User: Which surface of YceD, the large ribosomal RNA subunit accumulation protein from Sutterella, does this 70-residue minibinder cover?

Target: MQTIDIFEFARRRQTLSGTISVADMPQLSAFLADTTGEIRWFAEGLGERRGRPAARLEIEGEVAMPCAFCNGPVPTEVYSDAVFLVVKTEAEADAIPVDEDEEDEEVTVGSNRFSIAAWVEEEAILSLPATTSHDEGCEGTEVFEEKRAEEEAAEERAREERPNPFAALAGLKTGR

Starting binder: SNDLEKFMRKPPVFRFVKKTMKEGQELTDEFMEKMDNEESDDDREMLFMEFMMELMNFMKRLMDILEVLQ

Structure prediction before any mutation:
């Protein structure tokens, strides 16, 4: 596990890059259909932004997300490119204003033993789509189509079994 | 509550909530558009069931991610 002093990394405009297997990211893997794939990352110190140490993290990878219908693997691109203001405490992070309408820098609490793997893993988790599904033709969608056909057949049988309210009148004599 | 507000202000939580609210709206908008274009009662029921499964998966993923962010 690689750690850095992220404050020095930012100030000295250092660069690092690497690749982490999904199998080595247990928190990310918990959201996936399997542990295949890898996340490539590039980190860059930016000096200061808005008076604080700043660093950029770019990640890119392909993972297997579970389909909402069949839970089978859906190939899914993971990508993020964000600038982080590096602060010393959670209180400092909480004090930075956020504006829902603007694309502001992100914020992370730094340390002199900052885990790159944890940083990449969290960014990857936050970059996952909220839900994923196969476009068509998966077993889950086939089950839905079969269930729908069964429901249509049941409704058709119900309509055929319902008494026609006028059938009894057609069969009755005009007498009493 | 004040405890919920403090949690929601944490930077990764705030970013995740913002992204998730946008995705939830998109999921709902897509469902509404499909429903508006479908006249068959059976097909509309199918769309609703598919939407409910996607929504349940969305909510599960939301809760799981929030747990990781604690």
């Amino acid at each position: 596990m690689q750690t850095i002093d992220i404050f020095e990394f930012a100030r000295r405009r250092q660069t690092l890059s690497g690749t982490i297997s999904v199998a080595d990211m247990p928190q990310l893997s918990a959201f996936l259909a399997d542990t295949t794939g890898e996340i490539r990352w590039f980190a860059e110190g930016l000096g200061e932004r808005r008076g604080r140490p700043a660093a950029r993290l770019e990640i890119e990878g392909e993972v297997a997300m579970p389909c909402a219908f069949c839970n089978g693997p859906v190939p899914t691109e993971v990508y993020s490119d964000a600038v982080f203001l590096v602060v010393k405490t959670e209180a400092e992070a909480d004090a930075i204003p956020v504006d829902e309408d603007e694309e502001d820098e992100e914020v992370t609490v730094g340390s002199n033993r900052f885990s790159i793997a944890a940083w990449v893993e969290e960014e990857a988790i936050l970059s996952l789509p909220a839900t994923t599904s196969h476009d068509e033709g998966c077993e889950g969608t086939e089950v839905f189509e079969e269930k729908r056909a069964e429901e249509e057949a049941a409704e058709e049988r119900a309509r055929e079994e319902r008494p026609n309210p006028f059938a009894a009148l057609a069969g009755l004599k005009t007498g009493r | 509550s004040n405890d919920l507000e403090k949690f929601m202000r944490k930077p990764p939580v705030f970013r995740f909530v913002k992204k998730t609210m946008k995705e939830g709206q998109e999921l709902t908008d897509e469902f509404m558009e499909k429903m508006d274009n479908e006249e068959s009662d059976d097909d509309r029921e199918m769309l609703f069931m598919e939407f409910m499964m996607e929504l349940m998966n969305f909510m599960k993923r939301l809760m799981d991610i929030l747990e990781v962010l604690q």

Advisor: The binder's second and third helices cover the target's helix and loop from Glu122 to Thr131, along with hydrophobic Phe31 and Phe69 and acidic Glu106. All structures and binding outcomes here are computed predictions, not measurements. Each variant is compared with the reference, the best design so far.

User: In binder helix 3, Phe58 and Arg61 touch target Ala130, and Arg61 hydrogen-bonds to that loop's backbone. What do F58R and R61L do to affinity?

Advisor: They lower predicted affinity. The binder shifts, and its Arg58 only grazes target Ala130. Leu61 reaches target Phe31 but cannot make arginine's hydrogen bonds, which may contribute.

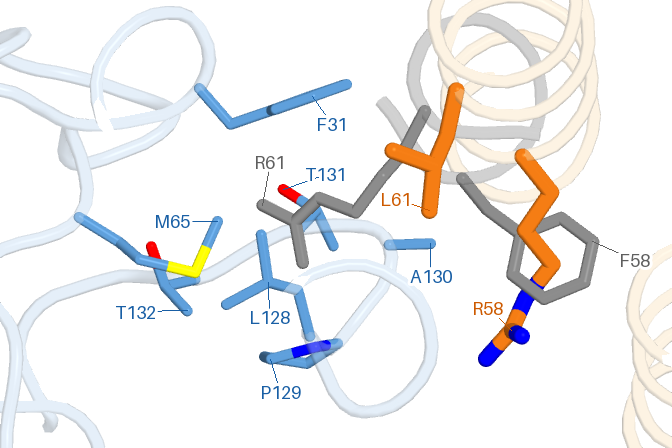
R61L and F58R near target Phe31 and Ala130, with old side chains gray, new ones orange and target residues blue. Throughout, dashed lines are the polar contacts of just the one model drawn; a bond that most other predictions lack is treated as absent in the text.

User: Binder Phe16, in helix 2, touches target Leu126, while Asp43, in helix 3, pairs with target Arg148. Do F16D and D43E damage the interface?

Advisor: Yes, predicted binding suffers greatly, and no reliable bound arrangement emerges. Placing a charge against leucine may be costly, though neither change is tested alone.

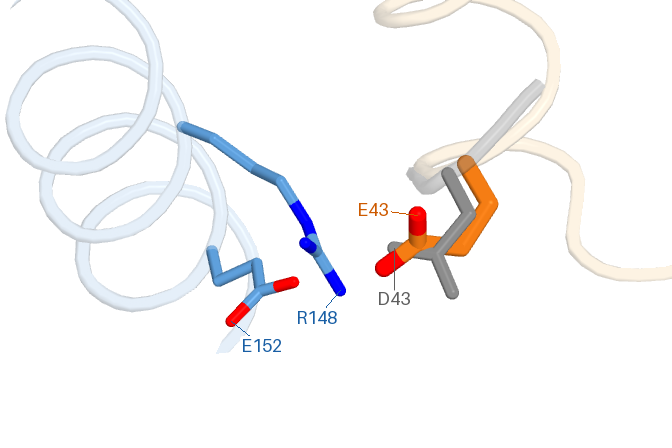
D43E near target Arg148 and Glu152, with the variant laid onto the reference's pose.

User: Binder Arg9, in helix 1, and Lys19, in helix 2, hydrogen-bond to the target backbone at Asp94 and Leu128 respectively. Would you expect R9N with K19L to help?

Advisor: No, they are expected to hinder engagement. The binder's placement is uncertain, but leucine's side chain cannot supply lysine's hydrogen bond.

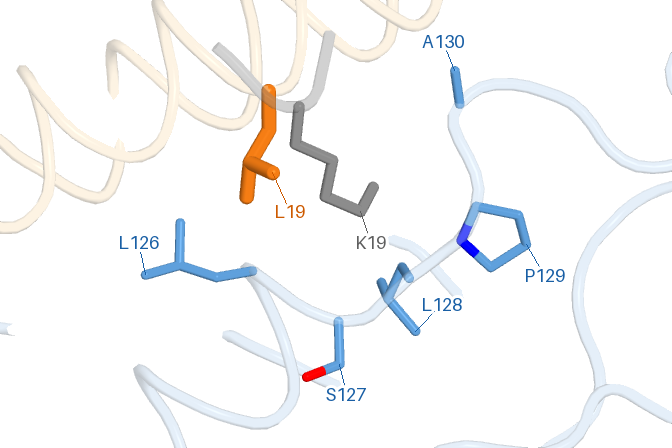
K19L near target Ser127 and Leu128.

User: What does R9Y alone do to affinity, given that arginine's bond to target Asp94?

Advisor: Nothing meaningful; predicted affinity holds steady. Binder Tyr9 finds no lasting partner, suggesting that the bond is dispensable and that K19L was the likelier problem before.

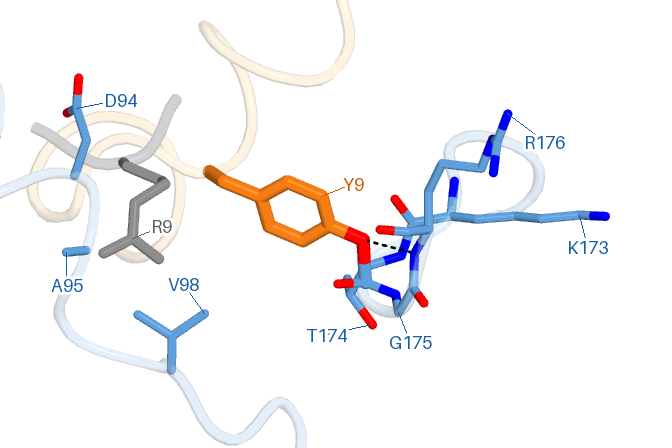
R9Y near target Asp94 and Val98.

User: Does K19L damage the interface when paired with L69Q, which replaces a helix 3 leucine touching target Glu122 and Leu126?

Advisor: Yes, modelled binding suffers badly, with no dependable placement. Giving up both a hydrogen bond and a hydrophobic contact is a plausible cause.

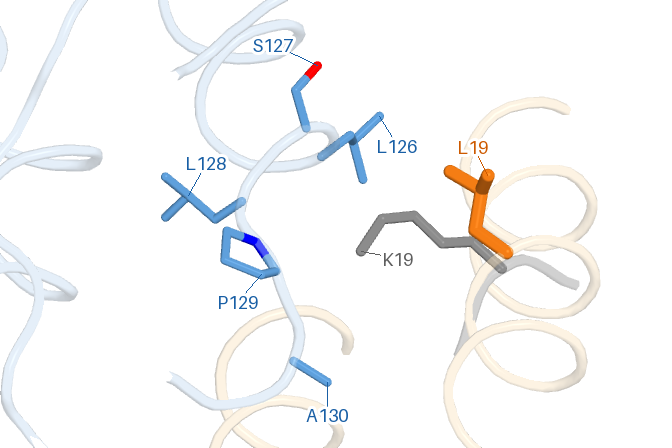
K19L beside target Leu126 through Ala130.

User: Would you expect F58M to help, where the binder's ring rests on target Ala130?

Advisor: Yes, it is predicted to help greatly, and this variant becomes the reference. Met58 keeps that contact, and a flexible hydrophobic chain may fit the loop better than a rigid ring. Elsewhere, binder Lys10 gains a salt bridge to target Asp94, while binder Asp43 loses its own.

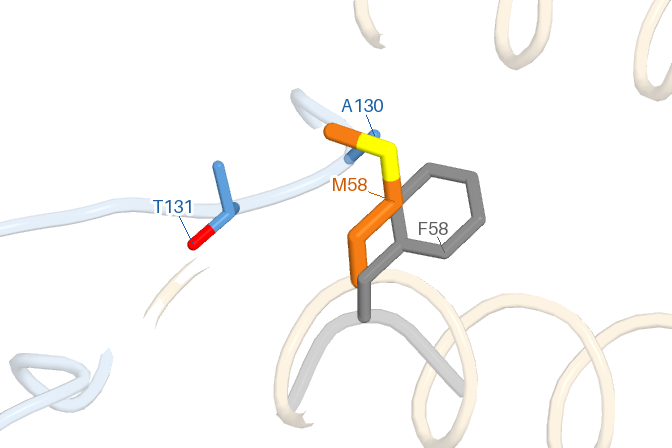
F58M beside target Ala130 and Thr131.

User: Binder Lys19 still bonds to target Leu128, and Ile65, in helix 3, touches target Phe31 and Ile125. What do K19H and I65T do to affinity?

Advisor: They reduce computed affinity. His19 loses the bond, and Thr65 keeps only target Phe31. Both replacements may be too short to do the same work.

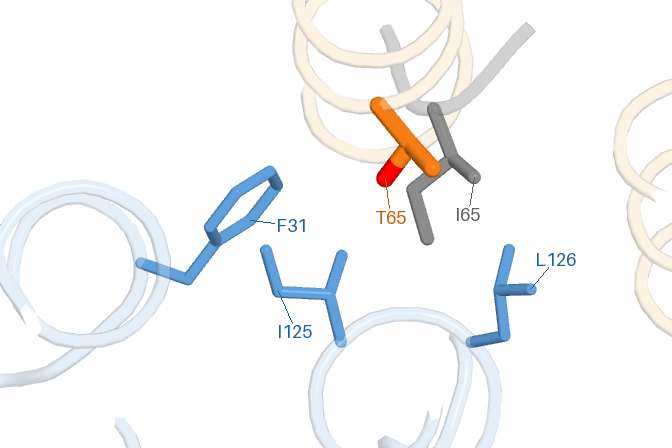
I65T near target Phe31 and Ile125.

User: Binder Phe14, in helix 2, lies against target Val98 and Glu100. Can you tell me whether F14Q harms the interface?

Advisor: No harm is predicted; binding holds and the reference stays. Gln14 still touches target Val98, so the ring seems unnecessary.

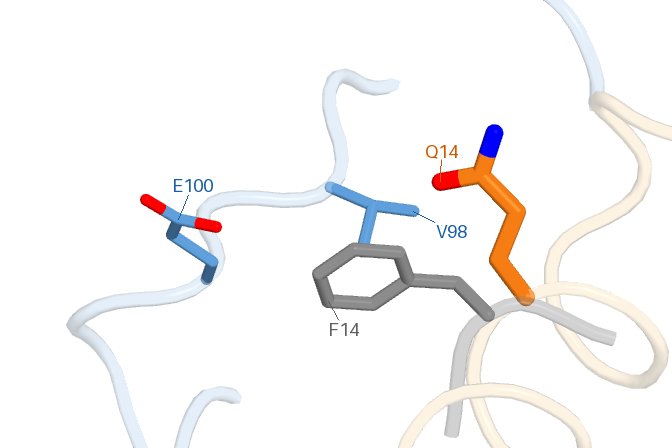
F14Q beside target Val98 and Glu100.

User: In binder helix 2, Arg15 forms salt bridges with target Glu106 and Glu123, and Glu23 bonds to the backbone of target Ala130. Should R15H with E23D help?

Advisor: No, weaker engagement is predicted. His15 and Asp23 still touch the target, but the bridges and backbone bond vanish, probably because both are shorter and histidine is mostly uncharged.

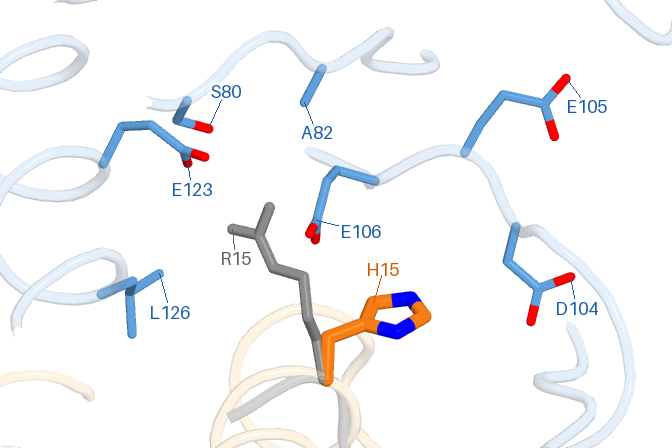
R15H near target Asp104, Glu106 and Glu123.

User: Binder Lys19 bonds to target Leu128, and Arg61 to target Pro129 and Thr132. How do K19F and R61H affect affinity?

Advisor: Predicted affinity falls sharply. Phe19 merely brushes the target, while His61 lies against target Phe31, Leu128 and Ala130. These contacts apparently cannot replace the lost hydrogen bonds.

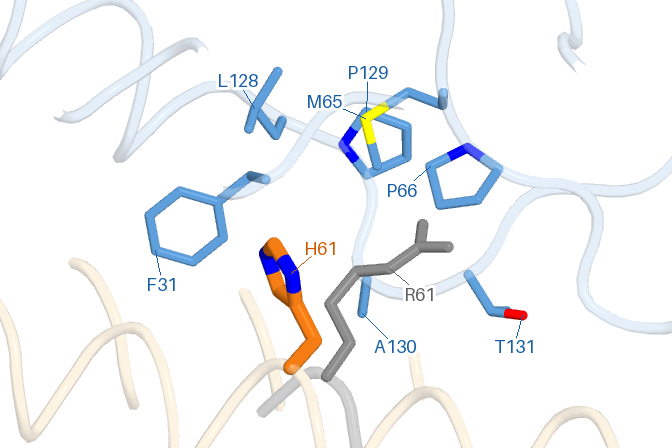
R61H near target Phe31, Leu128 and Ala130.

User: In binder helix 3, Glu54 touches target Phe69 and bonds to target Ser133, while Leu62 has no stable partner. Do E54L and L62F damage the interface?

Advisor: No, predicted binding benefits, and both join the reference. Leu54 contacts target Phe69 and Thr131, with a backbone hydrogen bond to the latter. Phe62 still lacks a partner, so leucine's fit beside an aromatic ring is the likelier explanation, though it is not isolated.

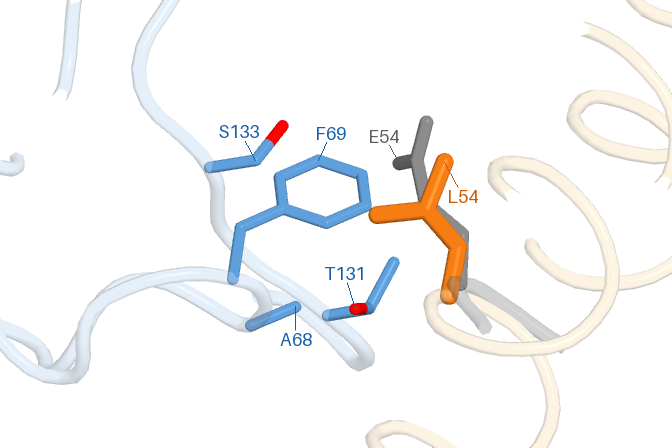
E54L near target Phe69, Thr131 and Ser133.

User: Would you expect R15L and K19G to help, replacing the binder's links to target Glu106, Glu123 and Leu128?

Advisor: No, they are expected to hinder binding. Leu15 only skims the target's acidic patch, and Gly19 makes no lasting contact. Losing the charged side chains probably explains it.

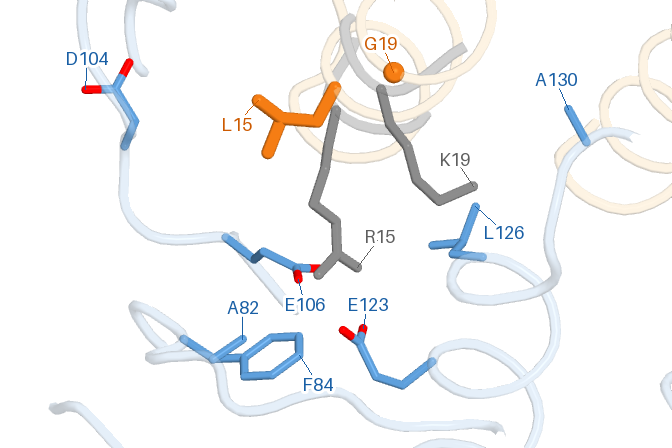
R15L and K19G near target Glu106, Glu123 and Leu126.

User: Binder Phe14 touches target Val98 and Glu100, and Phe16 touches target Leu126. What do F14Q and F16L together do to affinity?

Advisor: They raise predicted affinity, and both are carried forward. Each new side chain makes only faint contact, while binder Arg15 gains target Leu126. F14Q was neutral earlier, which hints at F16L or the combination, but the contacts do not clearly explain the gain.

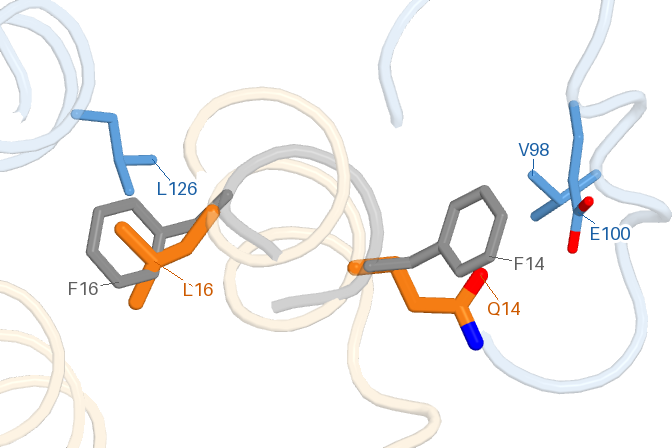
F14Q and F16L near target Val98, Glu100 and Leu126.

User: Binder Pro11, in helix 2, meets target Ala93 and Val107, and Ile65 meets target Phe31 and Ile125. Do P11I and I65M harm the interface?

Advisor: Yes, modelled binding suffers. Ile11 loses target Ala93, although Met65 adds target Leu128. Proline may help shape the helix's start; the contacts alone leave the cause unclear.

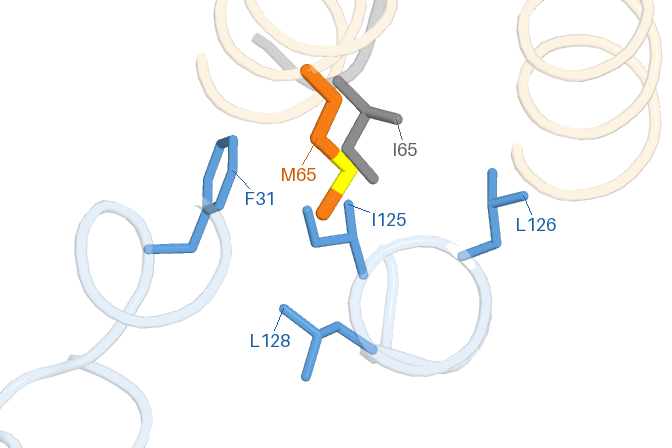
I65M near target Phe31, Ile125 and Leu128.

User: Binder Lys10, in a loop, now grazes target Glu90 and Asp94, and Leu54 rests on target Phe69 and Thr131. Should K10Y with L54N help?

Advisor: No, much weaker engagement is predicted. Tyr10 hardly reaches target Glu122, and Asn54 bonds to target Thr131 but leaves Phe69. Losing that hydrophobic contact may be part of the cost.

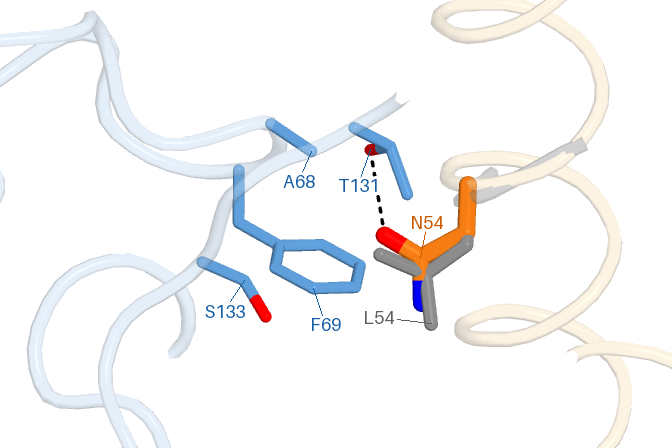
L54N near target Phe69 and Thr131.

User: Binder Lys19 and Glu23 bond to the target backbone at Leu128 and Ala130. What do K19M and E23I do to affinity?

Advisor: They greatly lower computed affinity. Met19 touches target Leu126 and Ile23 touches target Ala130, but both bonds disappear and the binder shifts, its Leu54 leaving target Phe69. The polar pair may hold the helices in register.

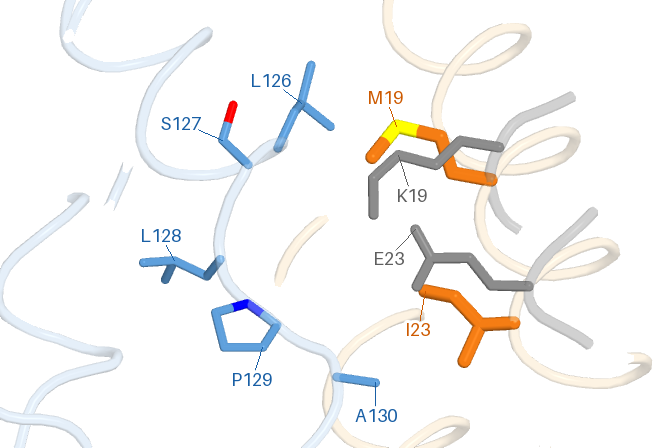
K19M and E23I beside target Leu126 through Ala130.

User: Binder Gln14 brushes target Val98, while Asn57, in helix 3, touches target Ala68 and bonds to target Thr131. Do Q14P and N57D damage the interface?

Advisor: No, predicted binding holds, leaving the reference unchanged. Pro14 rests on target Val98, and Asp57 keeps asparagine's contacts, probably through its similar shape.

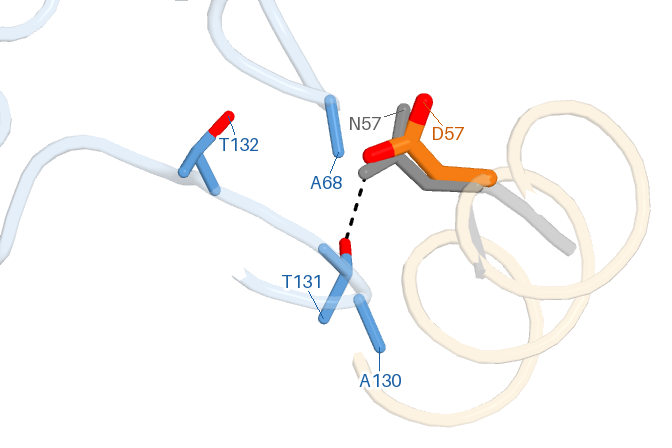
N57D near target Ala68 and Thr131.

User: Binder Arg15 bridges target Glu106 and Glu123, and Leu54 covers target Phe69. Would you expect R15V with L54N to help?

Advisor: No, they are predicted to hinder engagement. Val15 touches target Glu106 without a salt bridge, and Asn54 again bonds to target Thr131 but loses Phe69. Either loss could matter.

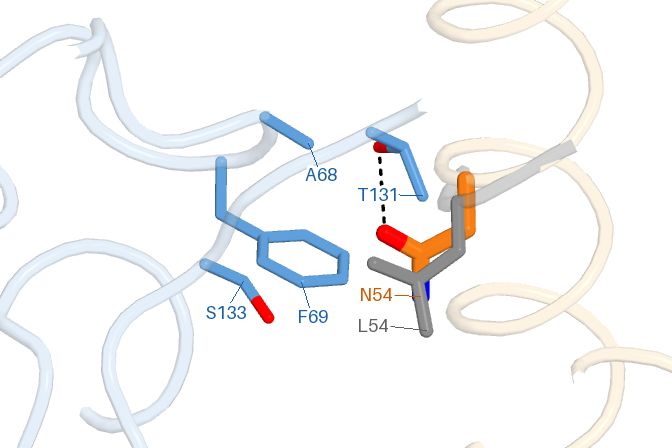
L54N beside target Ala68, Phe69 and Thr131.

User: Which design ranks highest overall?

Advisor: The one carrying F14Q, F16L, E54L, F58M and L62F, predicted to bind far better than the start: SNDLEKFMRKPPVQRLVKKTMKEGQELTDEFMEKMDNEESDDDREMLFMEFMMLLMNMMKRFMDILEVLQ

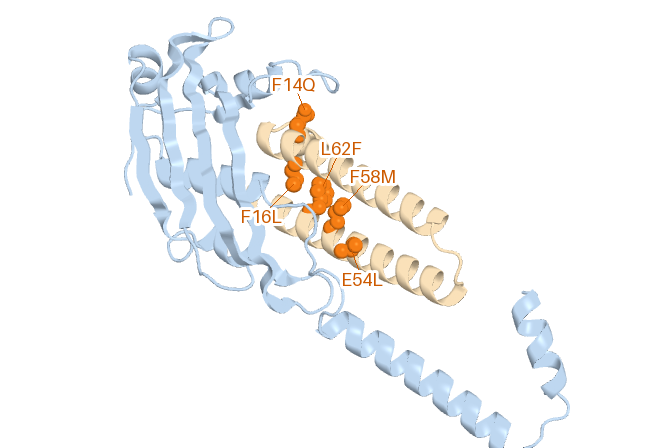
The final complex, with the target pale blue, the binder pale orange and side chains that differ from the start as orange spheres.

User: What does this target want from a binder?

Advisor: The predictions favor long polar side chains flanked by hydrophobic contacts. Binder Lys19, Glu23 and Arg61 hydrogen-bond to the target's backbone from Leu128 to Ala130, while binder Arg15 pairs with target Glu106 and Glu123. Variants that shorten these or make them nonpolar rank lower, although always with two changes at once.

For packing, the clearest preference is methionine at binder position 58, against target Ala130 and Thr131. Paired changes also favor leucine at 54 against target Phe69, isoleucine at 65 against target Phe31 and Ile125, and leucine at 16, along with keeping binder Pro11 and Leu69. Binder positions 9 and 14 appear tolerant, and 57 accepts asparagine or aspartate. The predictions argue against an acid at 16, polar replacements at 54, 65 or 69, and trading the loop's hydrogen bonds for hydrophobic contact.